# Substitutions in a minibinder against a Variovorax esterase

The target is a lysophospholipase L1-like esterase from Variovorax, possibly one domain of it: MKSIFIRFAFFIAISSISNFSVGKEVSETKNKCSVTLEGDSIMWGGFVPGPRLLEPPAAILKRLRPTYTVVDNSVISTAVQRAKEFAKSQRTTRFIVLQHGINDAMIGSDLATYLYEMAEISKGEGRVPIITGLTRQIRKIRKRDHYNLITQQVAIASGSLFADWGNVRYGPEDMAGEMHPGQAYANRLVERLVVVLDQAAPECIS

The starting design is a minibinder of 77 residues: VKRFDIEKDKLELAKLLAEILSSKSDDDDDDDDNTITRNVTEPVVITLPNGKDYELKRVRYVLEDDVKTTTLTLVRV

This is the structural model for those sequences.
């Protein structure tokens, strides 16, 4: 029998990713405690034209970790278009959070390709991508579980950190409608993201 | 027969693995909140960095202690 077992294991890459920009240009914008939120209406904390959460995810993150510079690039549009704009621009922060997939699950678009591309662009700029899993929701979305697995497998394939938003505690009372987190659920989601950030950058805990 | 190089085809392999892991389970004993196991029924060949070809037989996904692990069971072609 010539069976072999091959394991793809990804740690929180604290020791394997240099937190130092040795060999890169010195820049006043190289704040090690900095994160960009790239996401859809869930990361924005509402939907157009409806009301936004009183404390959106970016504000929750800033409250939980005041040392961080938080850039909120969440966009209330289709997630498939974000990769095009991502390719035409450059990030300014150490960490890049990529929160996409539920809209792609609803329309069947190619989440894997564009998540992978954005993660690779981020790494090519010397930054650390963090992919989130898909949140839970009341609305039944047939492909949701498959697309949640796509986020996990793309994180592994791209060497990205992962915030497991698919396993954050959830109940029907946690929704601000059928699709979007209410305040308590948004708090727990950002707390899970903070766990990932703290493990990757313990120097940024305040 | 689907063919993948584990180093060169990372995206396409990620897509395949997500499809396999999302399929209906034939083996329920390892499925829980943190573990998914699936047998591969179609012929899939993976070329490893040693240049040798292997047929993919099983995929297991585990998330424990902040470690994401995808384990592939391979048989030499």
């Amino acid at each position: 029998m010539k069976s072999i077992f091959i394991r793809f294991a990804f740690f929180i890459a604290i020791s394997s990713i240099s937190n130092f920009s040795v060999g890169k240009e010195v820049s006043e914008t190289k704040n090690k405690c900095s994160v960009t939120l790239e996401g859809d209406s869930i990361m924005w904390g509402g939907f157009v034209p409806g009301p936004r959460l009183l404390e959106p995810p970016a504000a929750i993150l800033k409250r939980l970790r005041p040392t961080y510079t938080v850039v909120d690039n969440s966009v209330i549009s289709t997630a498939v278009q974000r990769a095009k704009e991502f390719a035409k621009s450059q990030r300014t922060t150490r960490f890049i959070v990529l929160q996409h997939g539920i809209n792609d699950a609803m329309i069947g678009s190619d989440l894997a390709t564009y998540l992978y591309e954005m993660a690779e662009i981020s790494k090519g700029e010397g930054r650390v991508p963090i992919i989130t899993g898909l949140t839970r929701q009341i609305r039944k979305i047939r492909k949701r579980d498959h697309y949640n697995l796509i986020t996990q497998q793309v994180a592994i394939a791209s060497g990205s950190l992962f915030a497991d938003w698919g396993n954050v505690r959830y109940g029907p009372e946690d929704m601000a409608g059928e699709m979007h987190p209410g305040q308590a659920y948004a708090n727990r989601l950002v707390e899970r993201l903070v766990v990932v950030l703290d493990q990757a950058a313990p120097e940024c805990i305040s | 027969v689907k063919r993948f190089d584990i180093e060169k085809d990372k995206l396409e392999l990620a897509k395949l693995l997500a499809e396999i892991l999302s399929s209906k389970s034939d083996d329920d004993d390892d499925d829980d909140d943190n573990t998914i196991t699936r047998n591969v029924t179609e012929p899939v060949v993976i070329t490893l960095p040693n240049g040798k070809d292997y047929e993919l037989k099983r995929v297991r996904y585990v998330l424990e202690d902040d470690v994401k692990t995808t384990t592939l069971t391979l048989v030499r072609v």

The site has two parts. The binder's first helix lies across target helices bearing Ala112, Thr113 and Tyr116, and His146, Leu149, Ile150 and Gln153. The binder's last strand initially pairs with the target's N-terminal segment, from Ile4 to Phe10, while nearby binder residues reach target Gln152, Ile156, Phe162 and Asp164. Every structure and binding effect described here is computed rather than measured. Each round modifies the current lead, the best design so far, beginning with the starting sequence.

Round 1. With K15E/R76N, the binder is predicted to bind less readily, and the pair is dropped. Binder Lys15 forms a salt bridge with target Asp110 and a hydrogen bond to Thr113. Glu15 loses both and puts a negative charge beside the aspartate. Binder residue 76 only grazes target Lys2 in either form, so charge reversal is the likelier cause, although it is not tested alone.

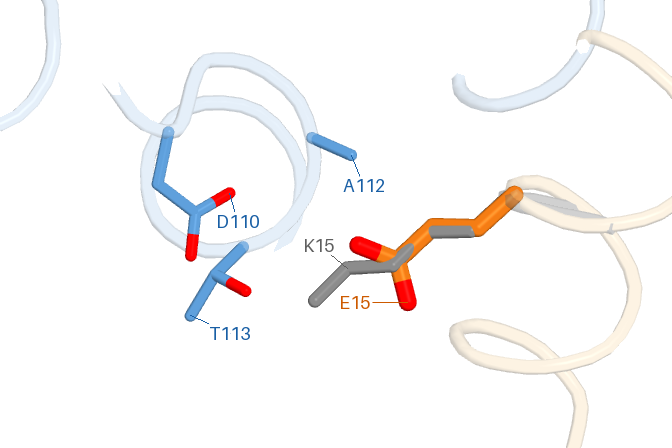
K15E beside target Asp110, Ala112 and Thr113, with the old side chain gray, the new one orange and target residues blue. The close-ups each come from a single predicted structure, whose polar contacts are dashed; the description keeps to bonds found in a majority of the models.

Round 2. When A14V goes into the binder, predicted affinity falls sharply, and the lead is unchanged. In the binder's helix, Ala14 rests against target Gln153. Valine also reaches Val154, but contacts shift along the helix, and binder Leu17 loses Gln153. A side chain that branches so close to the backbone may sit awkwardly here.

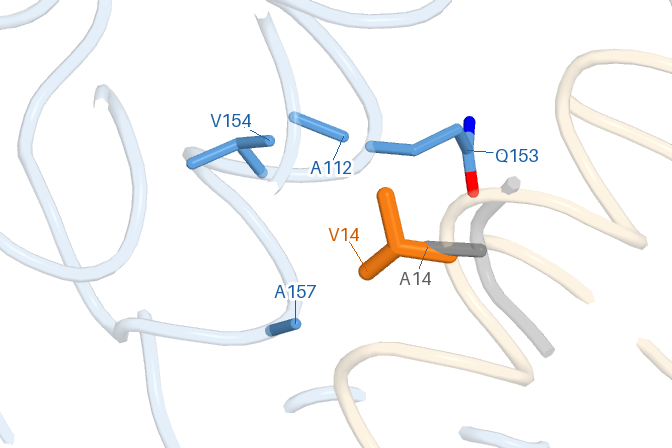
A14V with target Ala112, Gln153, Val154 and Ala157.

Round 3. The computed affinity of the L17T variant comes out about even with the current lead, which stays. One helical turn further along, binder Leu17 packs against target Gln153. Threonine keeps that contact and adds a hydrogen bond, suggesting that a small polar group can stand in for leucine beside this amide.

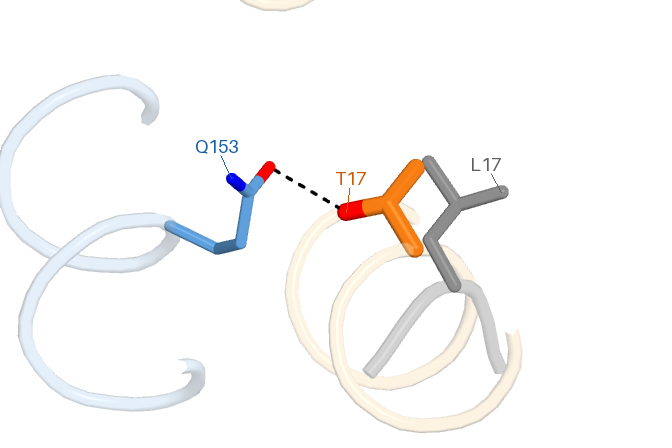
L17T with target Gln153.

Round 4. For L21W/L74F, the prediction is greatly reduced binding, and neither is kept. In the lead, binder Leu21 touches target Leu149, while Leu74, on the last strand, pairs with the backbone of target Ile4 and packs against Ile6. The variant has no reliable pose. Either aromatic ring could be too bulky, but their effects cannot be separated.

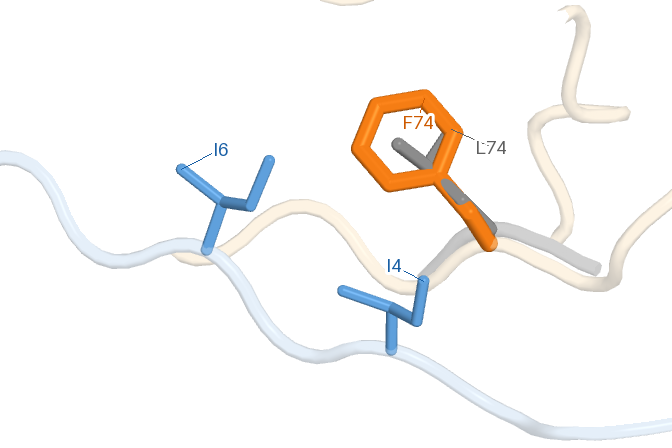
L74F with target Ile4 and Ile6.

Round 5. With S22A/Y61H, the binder is predicted to bind more readily, and this becomes the current lead. Binder residue 22 still touches target His146, and alanine generally suits a helix better than serine. On the binder's fourth strand, Tyr61 only packs against target Gln152, whereas His61 hydrogen bonds to both Gln152 and Gln153. Binder loop residue Asp66 also gains a salt bridge with target Arg192 and a hydrogen bond to the Asp164 backbone. These polar contacts may explain the gain, which belongs to the pair.

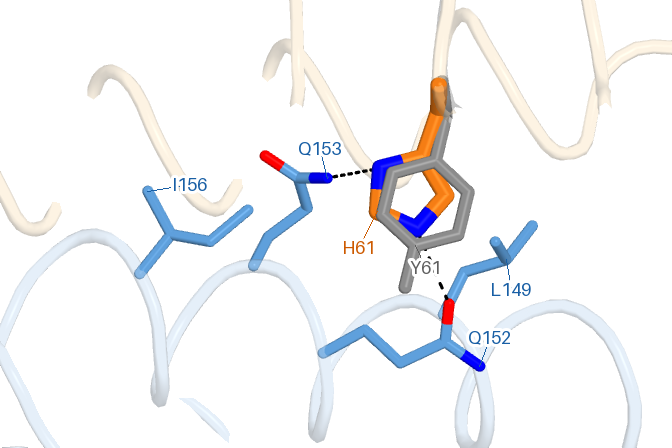
Y61H with target Leu149, Gln152, Gln153 and Ile156.

Round 6. Putting A18F/T71Q into the binder makes predicted affinity plunge, so both are discarded. Binder Ala18 nestles against target Leu149, Ile150 and Gln153, while Thr71 merely brushes Arg7 and Phe8. No dependable complex emerges. Crowding by phenylalanine in the helix interface is plausible, though the strand substitution may contribute.

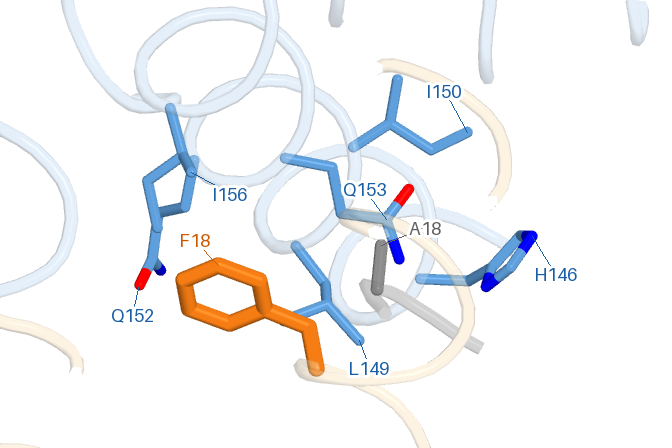
A18F with target His146, Leu149, Ile150 and Gln153.

Round 7. The modelled affinity of the K68P variant comes out ahead, making it the current lead. Near the start of the binder's last strand, Lys68 touches target Ala155, Ile156 and Phe162 and hydrogen bonds to the Ser160 backbone. Proline keeps only Ile156 and Phe162, while binder Leu72 regains a contact with target Phe8. A compact, uncharged ring probably suits this hydrophobic patch, and it may also stiffen the backbone.

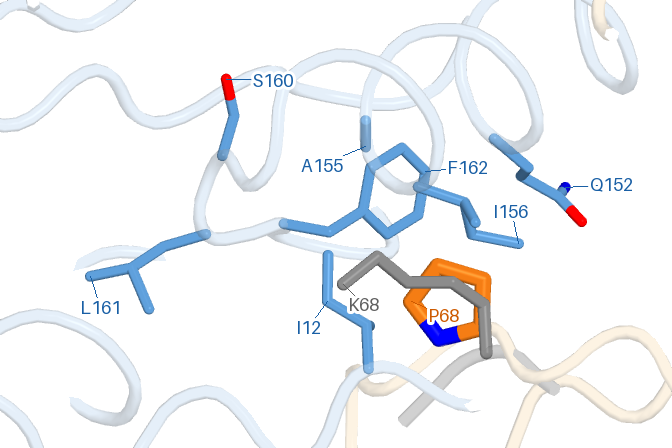
K68P with target Ala155, Ile156, Ser160 and Phe162.

Round 8. For A14L, the prediction is little change in binding, and alanine stays. Leucine extends the binder's reach from target Gln153 to Tyr116, Val154 and Ala157, but binder Leu17 and Ala18 give up contacts in exchange. Size alone therefore cannot explain round 2. Leucine branches further from the backbone than valine, which may let it find room.

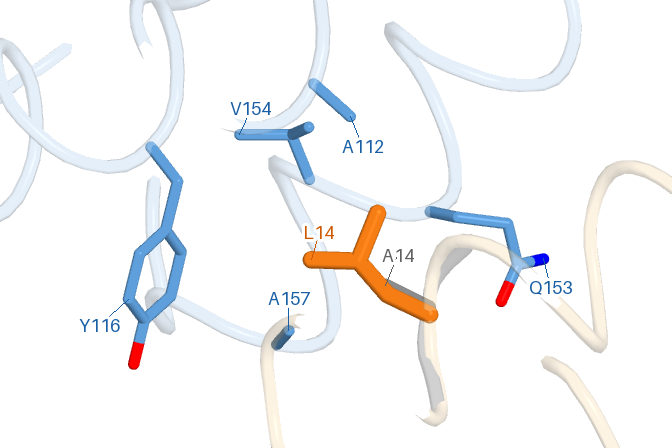
A14L with target Tyr116, Gln153, Val154 and Ala157.

Round 9. With A18L/D66L, the binder is predicted to bind far less readily, and the pair is dropped. Leucine adds bulk where binder Ala18 meets target Leu149, Ile150 and Gln153. At binder position 66, it removes the side chain that bonds to target Arg192 and the Asp164 backbone. Either could matter, and the pose is too uncertain to tell.

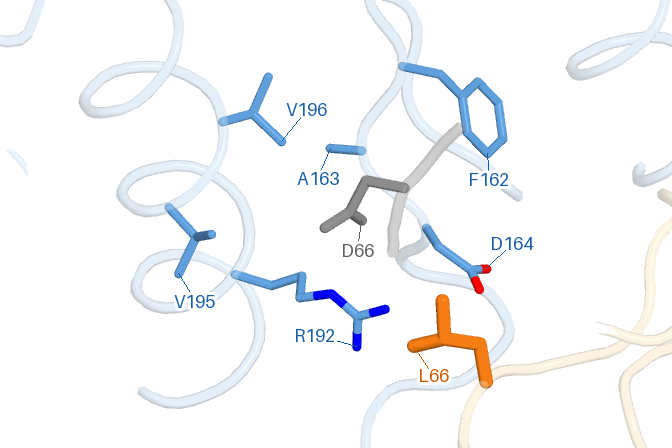
D66L laid onto the earlier design's pose, with target Ala163, Asp164, Arg192 and Val196.

Round 10. When L11H/T69V goes in, computed affinity falls steeply, and the lead stands. Binder Leu11 seats the helix against target Ala112, Thr113 and Tyr116, while Thr69 touches Phe11. The variant finds no convincing placement. Polar histidine may be a poor replacement for leucine's packing, but valine's share is unknown.

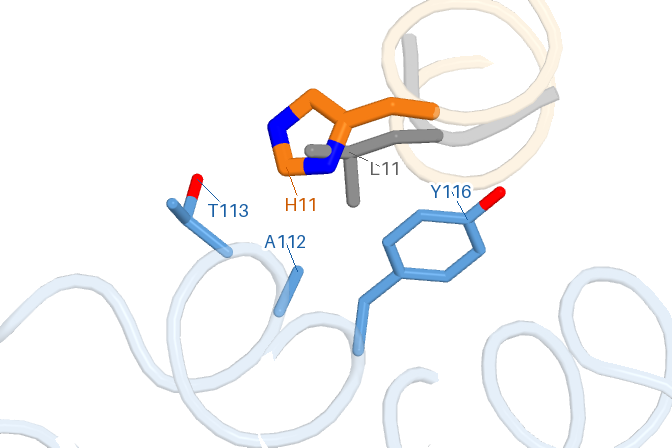
L11H laid onto the earlier design's pose, with target Ala112, Thr113 and Tyr116.

Round 11. The predicted affinity of the L17K variant comes out far behind the current lead, so leucine stays. Binder Leu17 lies against target Gln153, and with lysine there is no trustworthy pose to inspect. Since threonine is tolerated, charge or length seems a likelier problem than polarity itself.

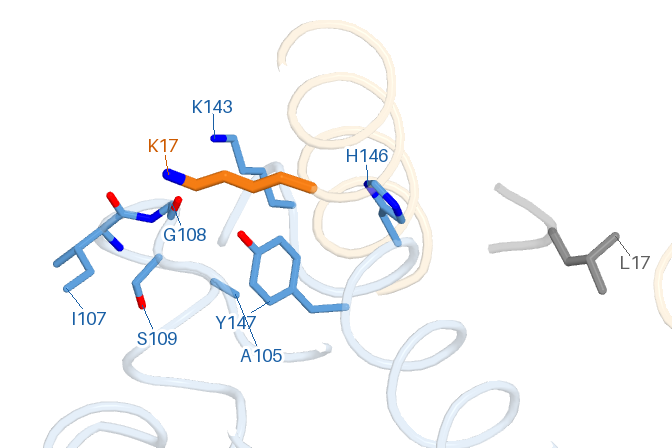
L17K laid onto the earlier design's pose, with target residues including Lys143, His146 and Tyr147.

Round 12. For A18L/P68V, the prediction is reduced binding, and neither is kept. Binder Leu18 retains alanine's partners, but Ala14 and Leu17 lose target Gln153, and Leu21 loses Leu149, as though the helix were nudged aside. Binder Val68 keeps target Ile156 and Phe162 and adds Gln152, but lacks proline's rigidity. Both substitutions could contribute.

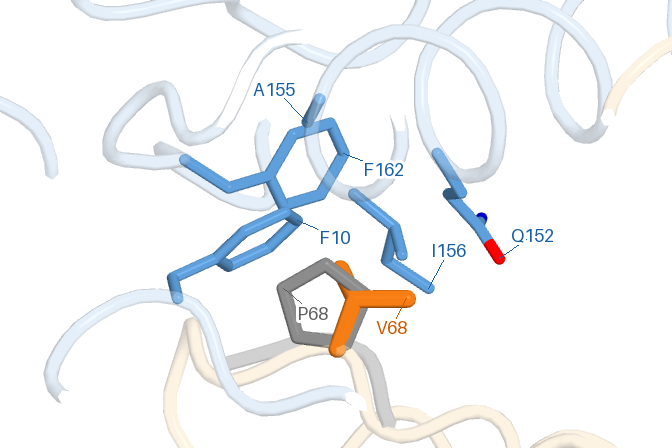
P68V with target Gln152, Ile156 and Phe162.

Round 13. With A22H/D66Q, the binder is predicted to bind much as before, and the lead is unchanged. Binder His22 touches target Asp145 as well as His146. Binder Gln66 loses the salt bridge but hydrogen bonds to the backbones of target Asp164 and Arg192. A negative charge seems dispensable here, unless the two substitutions offset each other.

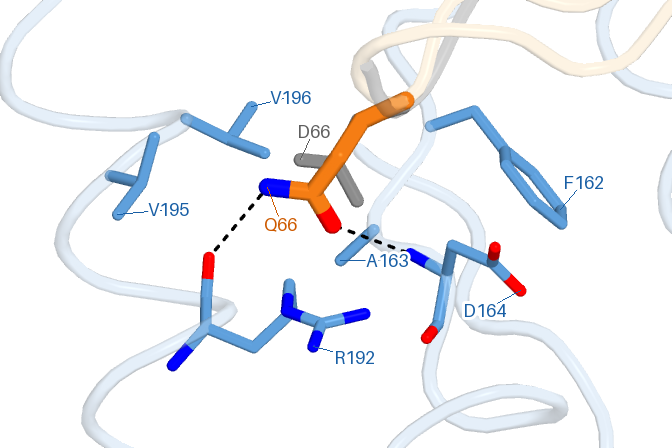
D66Q with target Ala163, Asp164, Arg192 and Val196.

Round 14. When H61L/D66N goes in, modelled affinity roughly holds, and the pair is not adopted. Binder Leu61 loses histidine's hydrogen bonds and only skims target Leu149, Gln152 and Gln153. Binder Asn66 keeps the bond to the target's Asp164 backbone, without the salt bridge. The lost contacts would suggest a penalty, so this result cautions against crediting round 5 to those bonds alone.

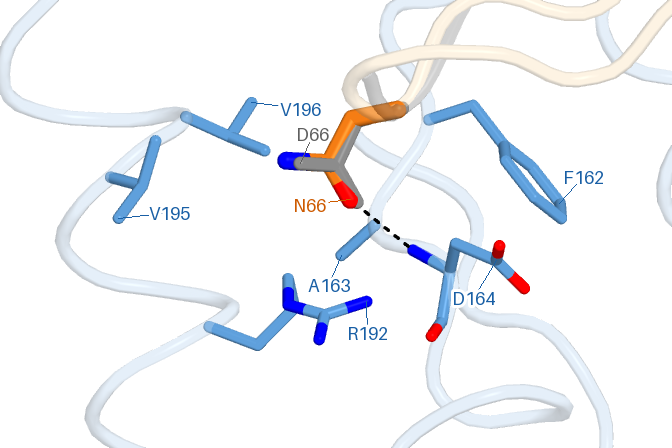
D66N with target Asp164, Arg192 and Val196.

Round 15. The computed affinity of the L63Q/L72F variant comes out about level, and the current lead stays. On the binder's fourth strand, Gln63 keeps leucine's packing against target Gln152, Phe162 and Asp164, and adds a hydrogen bond to Asp164. Binder Phe72 trades packing on target Phe8 for a backbone bond with Ile6. The partly polar surface around position 63 appears to accept either side chain.

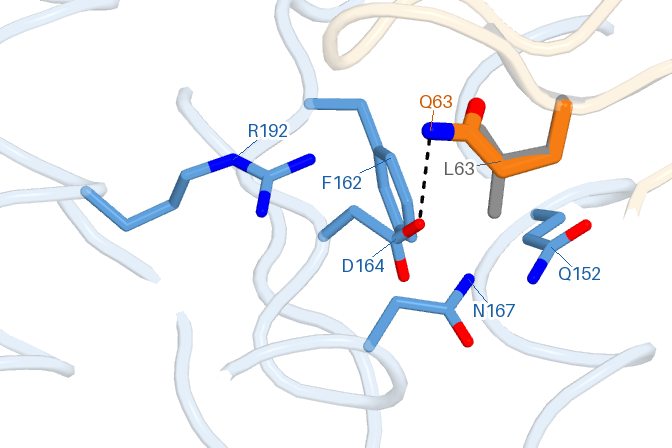
L63Q with target Gln152, Phe162 and Asp164.

Round 16. For A18L/L63F, the prediction is greatly reduced binding, and both are discarded. Binder Leu18 again keeps alanine's partners while Ala14 and Leu17 lose target Gln153, and Ala22 loses His146. Binder Phe63 leaves target Phe162 and only brushes Gln152, Asp164 and Asn167. The repeated loss of neighboring contacts suggests that Leu18 displaces the helix, though the poorly seated ring may add to the cost.

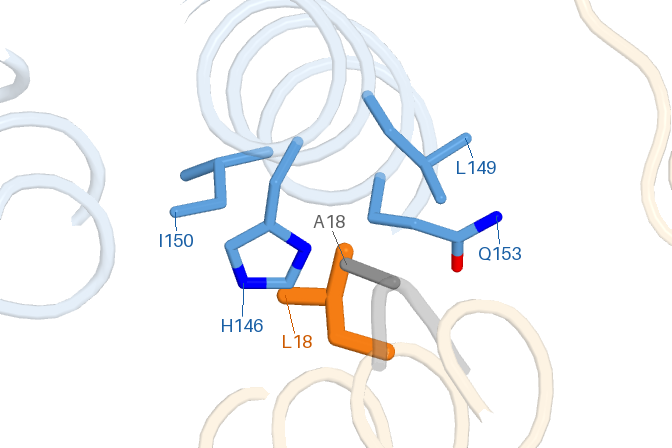
A18L with target His146, Leu149, Ile150 and Gln153.

The best design is the lead from round 7, carrying S22A/Y61H/K68P. It has a confidently modelled interface and is predicted to bind far better than the start: VKRFDIEKDKLELAKLLAEILASKSDDDDDDDDNTITRNVTEPVVITLPNGKDYELKRVRHVLEDDVPTTTLTLVRV

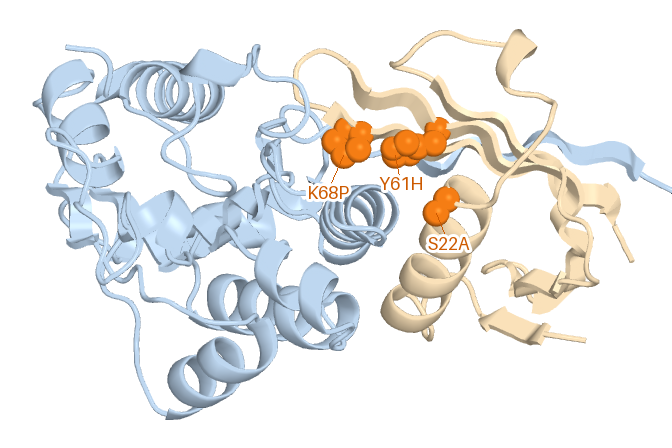
The final complex, with the target pale blue, the binder pale orange and side chains that differ from the start as orange spheres.

Against this target, the predictions favor a closely seated helix. That means binder Leu11 on target Ala112, Thr113 and Tyr116, Lys15 beside Asp110, and a small Ala18 against Leu149, Ile150 and Gln153. Binder position 14 accepts alanine or leucine, and position 17 leucine or threonine. Beyond the helix, the clearest preference is for binder Pro68 on target Ile156 and Phe162. Binder Ala22 and His61 are favored as a pair, though each seems replaceable. Leucine or glutamine appears to suit binder position 63, and a polar side chain at 66 can bond to the target's Asp164 backbone.

The predictions argue most directly against binder Val14 and Lys17. On the evidence of paired substitutions, they also disfavor a negative charge at 15, histidine at 11, leucine at 66, larger aromatic replacements at 21, 63 or 74 and, most consistently, extra bulk at 18.